Designing a Minibinder Against Enterobactin Synthase Component D

A surface that mixes charged and nonpolar groups poses a chemical problem: covering it strips water from both, which rewards nonpolar contact but costs energy for any charge left without a partner. Our target, enterobactin synthase component D from Bacteroidota, offers such a surface to a helical binder of 93 residues. The structures and binding effects described here are model predictions, and experiments might show something different.

Target sequence: MPIFFQHEIDEHTRLAVWKIVEDERFFLQYVPLHRAITHPHKRLQHLAGRYLLQYLFPDFPINLIKIADTRKPYLEDEAYHFSISHCSNYAAAIVSKAKRVGVDIEVPTVKVEKIKHKFLHEEELNWQSAIGNRRTESEAINQSTAQLLNQLTLLWSAKEAVFKWWSYGAVDFSEMIRLQPFGLQPEGMIEGAFVGEAVYPLQAHYKLFDGICLAWIAQDLHK

Starting binder: DYSEYFSELDEEFLDELLFMLNFKFGYDESKDELKEILSSDEFFENINEMAENPTNKKIGKLMEVAFDNLGFDDEDYFELSRIYYNYFKKVFQ

Here is the predicted structure of the unmutated complex.
Amino acid sequence: MPIFFQHEIDEHTRLAVWKIVEDERFFLQYVPLHRAITHPHKRLQHLAGRYLLQYLFPDFPINLIKIADTRKPYLEDEAYHFSISHCSNYAAAIVSKAKRVGVDIEVPTVKVEKIKHKFLHEEELNWQSAIGNRRTESEAINQSTAQLLNQLTLLWSAKEAVFKWWSYGAVDFSEMIRLQPFGLQPEGMIEGAFVGEAVYPLQAHYKLFDGICLAWIAQDLHK
Amino acid sequence: DYSEYFSELDEEFLDELLFMLNFKFGYDESKDELKEILSSDEFFENINEMAENPTNKKIGKLMEVAFDNLGFDDEDYFELSRIYYNYFKKVFQ
């Protein structure tokens, strides 16, 4: 099914994941390609992501999307807040008439371990490593390996979603996005804070599917 | 030599960029290939323009000079912009 997942977060906020099985001709019926994207697969991801905006809200003014200096796509009149992510053959979008939003979709990879010190604070590294060092080796190897891979990929994906939600750029993941320890579930929420000039409490939501990790945030900067 | 522009901190920047290119965006670059991309004459011309005060706009131009041939969309550039900004802010303080 092209719609892989969809969720109405509240009356003004919708989230979807599209599994891309169509060729670009399908999407071009609905979405203009305003700039050259020479890589065929990246072009397909781009079109699917933009298509999801109108799928979620039929009145979404896709022709009015502008690109900020940070490279974030946005609407100047703020009629909709939105965030798009794509990986592999998936596109994700979150759209809200009322709240700031961010979304990230990833294929879990052991290679995030090589850079975890770049996006995790020392405190996060400590509790993340403590979970990984528990006696998981004496239990089910595939389960504990999958849990470690999913946890680390999810922390990356959650911080990407928070970064997109922040939207102003100039973010150090390890210092400015602080997440609290959590118990990994098939879906859940991670409590944390964005630490800039002020401290903004936040909740990053997530769902794990077979082979993909989805993280999102939908909330205002002030409570 | 291209390596003169990359200190120990530059190696960490290359590691982050390589992660984004290969593991996040699905390319297959080596660190040496990335160094060649970031050491072109056009890249250096644009990096000198940033030397006093890196801005998101100047960083965006630098990213386009480096990666125009890879076919990024705006979401890819937005995700990459964080790494570029953090690095060049430190280099040109």

Each step changes the binder and is compared with the running best, initially the starting design. Replacements come in groups, so their individual contributions can only be inferred.

Step 1 is E16->G + Y27->R. The binder's E16 rests against the target's K118, and Y27 against its H39. The calculation disfavors the pair. G16 makes no lasting contact, R27 only grazes the target's K111, and the binder's E12 loses its salt bridge to K118. Glycine removes a side chain and tends to destabilize helices, which may loosen the hold of helix 1.

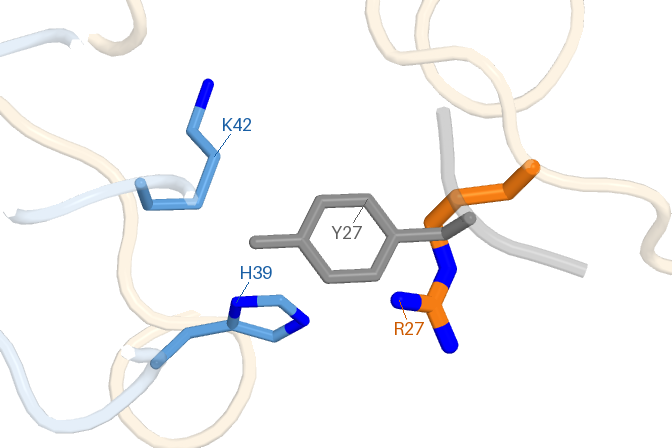
Y27->R near the target's H39 and K42, with the old side chain in gray, the new one in orange and target residues in blue. Each close-up shows one of several predicted models, with close polar atoms joined by dashes; a bond that most other predictions lack is treated as absent in the text.

Step 2 tries F23->I + F78->W. F23 lies against the target's K111, while F78 sits among its T70, R71, K72, F163 and K164. This version is disfavored. I23 shifts to the target's W156, and W78 adds P73 and S167 to the old contacts. Touching more residues need not mean fitting better, and the larger ring may crowd this pocket.

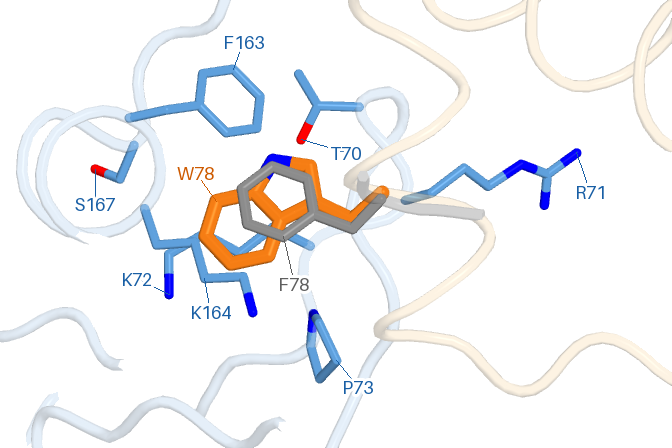
F78->W among the target's T70, R71, K72, P73, F163, K164 and S167.

Step 3 combines E12->F + E75->M. E12 forms a salt bridge with the target's K118, and E75 lies against its P73 and I84. The calculation strongly disfavors the result. F12 finds no stable partner, while M75 keeps the old neighbors and adds K164. The binder's F19 also loses the target's V112 and W156. Removing two acids near basic residues, and disturbing that nonpolar contact, could both contribute.

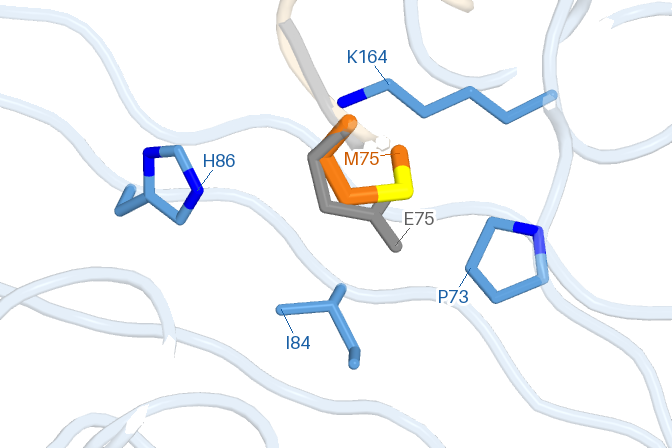
E75->M beside the target's P73, I84, H86 and K164.

Step 4 makes F13->E + F23->Q + N69->Y. F13 and N69 only brush the target's K118 and T38, respectively, and F23 leans on K111. The combination is disfavored. Positions 13 and 69 stay marginal, while Q23 hydrogen-bonds to the target's E106 and the backbone of V107. These bonds may not repay the lost contact with K111 and the loss of the binder's E12 salt bridge.

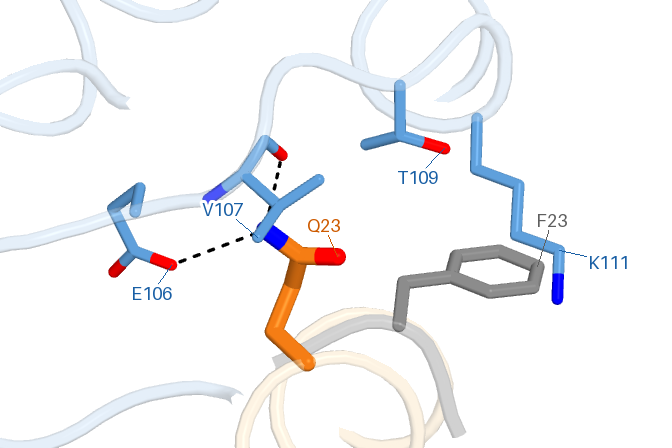
F23->Q near the target's E106, V107, T109 and K111.

Step 5 brings F23->M + L70->M + G71->V. F23 contacts the target's K111, L70 skims its H39, and the loop residue G71 lightly touches I37, T38, H39 and K42. The calculation disfavors this set. M23 moves to the target's T109 and W156, M70 stays peripheral, and V71 meets I37. The binder's D73 loses its hydrogen bond to the target's H46, perhaps because valine restricts a loop shape that glycine allows.

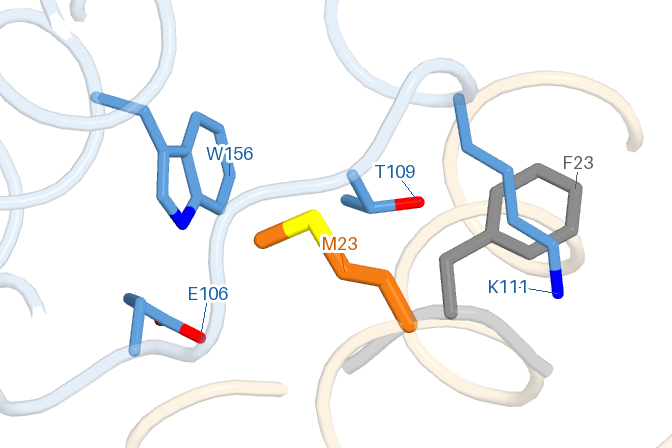
F23->M near the target's E106, T109, K111 and W156.

Step 6 is N56->T + D74->Y. N56 touches the target's D69 and T70, while D74 forms salt bridges with R35 and R50 and contacts I67 and P73. The changes are disfavored. T56 retains only D69, and Y74 lies against R35, I67 and R71. The binder's D68 and E75 take over the salt bridges, but apparently do not make up for an acid placed between the two arginines.

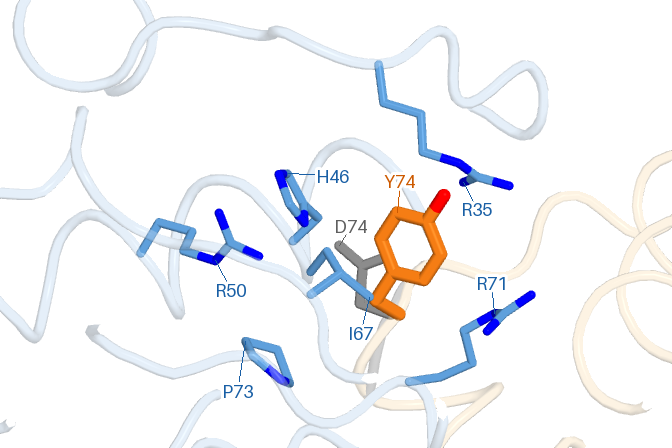
D74->Y among the target's R35, H46, R50, I67, R71 and P73.

Step 7 joins F19->V + N56->V + F78->Q. F19 covers the target's K111, V112, I115 and W156, N56 meets D69 and T70, and F78 occupies the pocket by F163. The calculation disfavors the trio. V56 keeps its neighbors, but V19 reaches only I115, and Q78 loses T70 and F163. Giving up two well-surrounded aromatic rings is the likely cost.

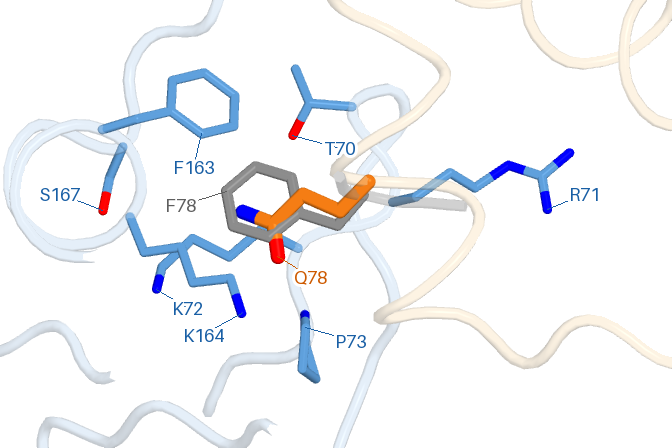
F78->Q among the target's T70, R71, K72, P73, F163, K164 and S167.

Step 8 tests I47->V + N56->Y + K61->E. Of these, only N56 has steady target contacts, with D69 and T70. The calculation shows no real preference, so the running best stands. V47 stays off the interface and E61 just reaches the target's R71. Y56 adds contact with G169 and a hydrogen bond to the backbone of A170. This edge seems to accommodate a large ring without clearly rewarding it.

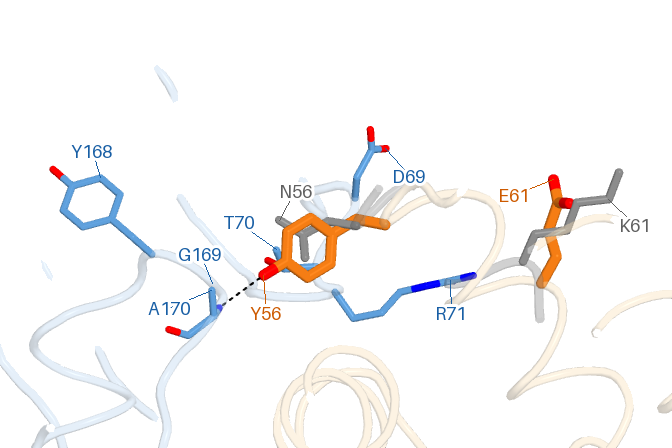
N56->Y + K61->E near the target's D69, T70, R71, Y168, G169 and A170.

Step 9 pairs F23->E + L70->Y. F23 rests on the target's K111, and L70 makes slight contact with its H39. The calculation favors this pair, and it becomes the running best. E23 keeps the contact with K111, adds a salt bridge to it and hydrogen-bonds to T109, while Y70 remains marginal. The binder's F25 also gains a backbone hydrogen bond to the target's K42. Glutamate is the likelier contributor, since it complements the lysine's charge as isoleucine, glutamine and methionine cannot.

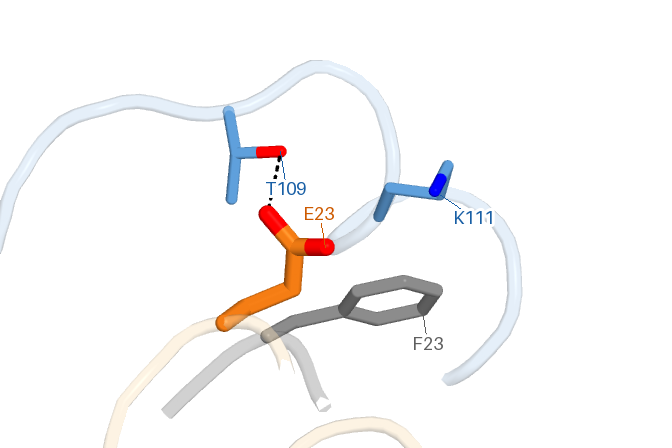
F23->E beside the target's T109 and K111.

Step 10 applies E64->T + N69->T + F78->Y. E64 forms a salt bridge with the target's R71, N69 grazes T38, and F78 contacts R71, K72, F163 and K164. The result is strongly disfavored. T64 offers R71 only a hydrogen bond, T69 stays peripheral, and Y78 adds T70 and a hydrogen bond to the backbone of F163. The binder's F19 also loses the target's W156. The missing charge pair may matter, as may fitting a hydroxyl into the pocket.

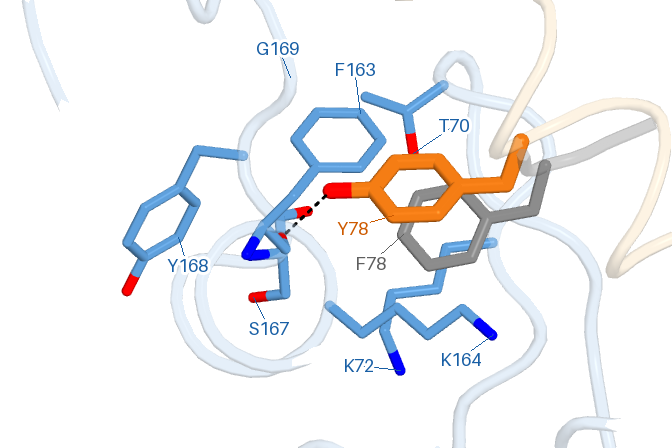
F78->Y among the target's T70, K72, F163, K164, S167, Y168 and G169.

Step 11 makes M63->E + D74->V. M63 lies along the target's R71, and D74 bridges R35 and R50 while touching I67. The calculation disfavors this by a wide margin. E63 scarcely reaches R71, and V74 contacts R35 and I67 without any charge pairing. As with tyrosine, a neutral side chain at 74 probably leaves this basic patch poorly compensated.

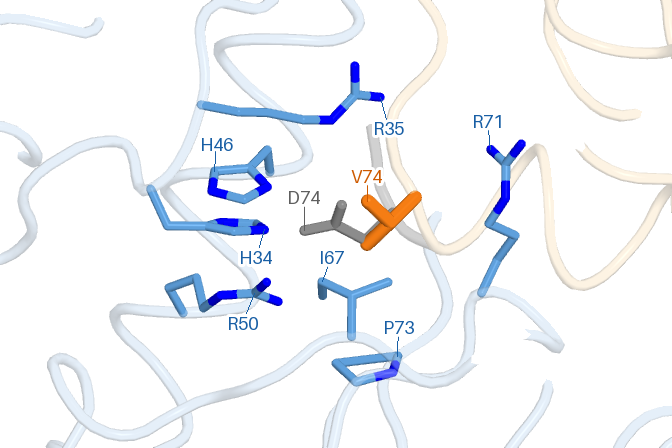
D74->V among the target's H34, R35, H46, R50, I67, R71 and P73.

Step 12 is R82->V + N86->R. R82 rests against the target's F163 and F173, and N86 hydrogen-bonds to the backbone of V171. The calculation is essentially indifferent, and neither replacement is kept. V82 preserves both aromatic contacts, suggesting that this position mainly supplies nonpolar surface. R86 trades its hydrogen bond for contact with the like-charged target residue K118. The binder's D74 also loses its bridge to the target's R50, so that bridge alone may be dispensable.

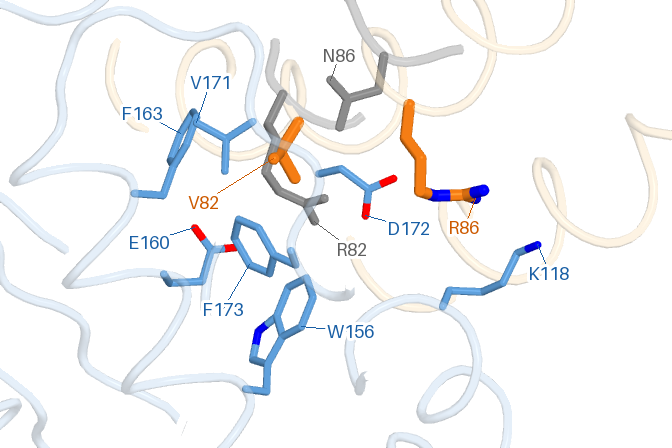
R82->V + N86->R near the target's K118, W156, E160, F163, V171, D172 and F173.

Step 13 tries F25->P + D76->E. Both old residues engage the target's K42, F25 through a backbone hydrogen bond and D76 through a salt bridge. This design is disfavored. E76 keeps the bridge and adds H86, while P25 lies against H41 and Q45. The binder's E23 loses its hydrogen bond to the target's T109 and its close fit against K111, so proline may be distorting helix 1.

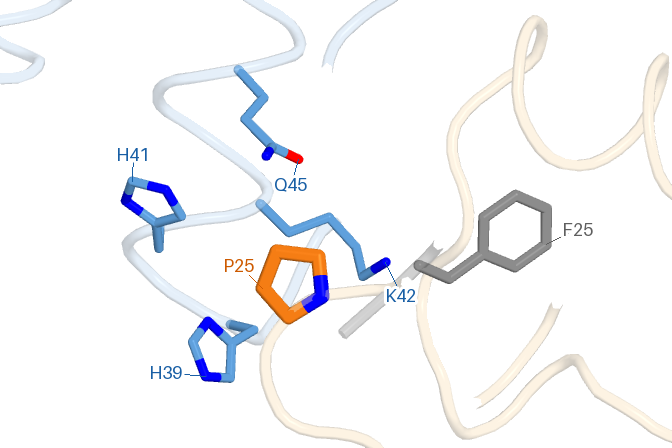
F25->P, with the old binder overlaid on the new pose, near the target's H39, H41, K42 and Q45.

Step 14 combines S7->K + M20->L + Y84->F. M20 touches the target's W156, while S7 and Y84 have no lasting target contact. The set is favored by the calculation and carried forward as the running best. L20 still meets W156, and K7 and F84 stay off the interface. The contacts do not explain the gain, though leucine's lower flexibility or a steadier binder fold might.

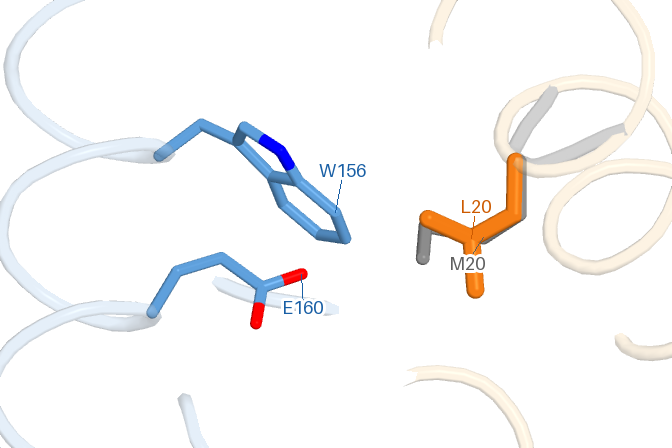
M20->L beside the target's W156 and E160.

Step 15 tests F44->L + N86->V. F44 makes no consistent contact with the target, and N86 hydrogen-bonds to the backbone of its V171. The pair is neither favored nor disfavored, and is not adopted. L44 stays away from the interface, while V86 touches the target's D172. Here too, the hydrogen bond from position 86 appears expendable.

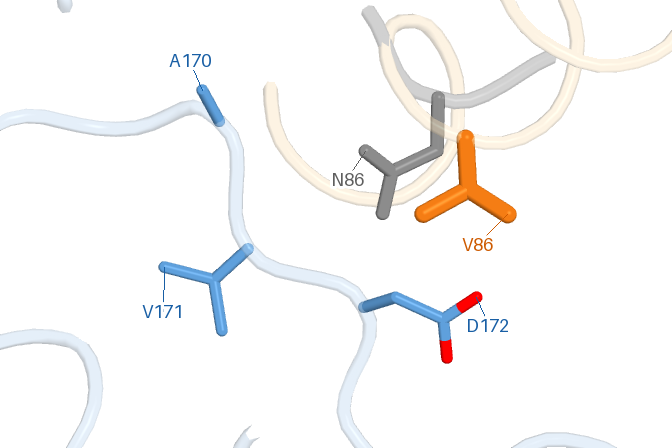
N86->V near the target's A170, V171 and D172.

The best design overall is the one from step 14. It carries S7->K + M20->L + F23->E + L70->Y + Y84->F and is favored over the start, with a confidently predicted interface.

Final binder: DYSEYFKELDEEFLDELLFLLNEKFGYDESKDELKEILSSDEFFENINEMAENPTNKKIGKLMEVAFDNYGFDDEDYFELSRIFYNYFKKVFQ

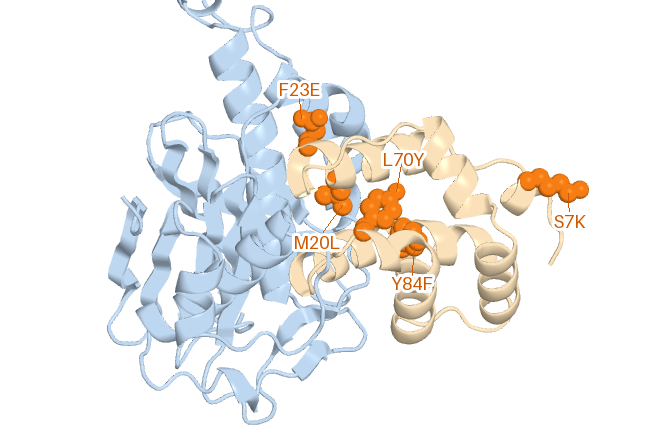
The final complex, with the target in pale blue, the binder in pale orange and side chains that differ from the start as orange spheres.

For this target, the predictions favor acids placed against basic residues: the binder's E23 at the target's K111, D74 by R35 and R50, E64 at R71 and D76 at K42, with E12 and E16 near K118. They also favor nonpolar anchors, with the binder's F19 and L20 against the patch around the target's W156, and F78 in the pocket by F163 and K164. Binder positions 56, 82 and 86 appear more tolerant.

The changes to avoid, on the same predictions, are neutral residues at 74, removal of the acids at 12, 64 or 75, shrinking F19, and exchanging F78 for tryptophan, tyrosine or glutamine. Glycine at 16, proline at 25 and valine at the loop position 71 also look risky. Each was tested alongside other replacements, so these are inferred tendencies, but together they suggest that matching charge and shape matters more than adding contacts.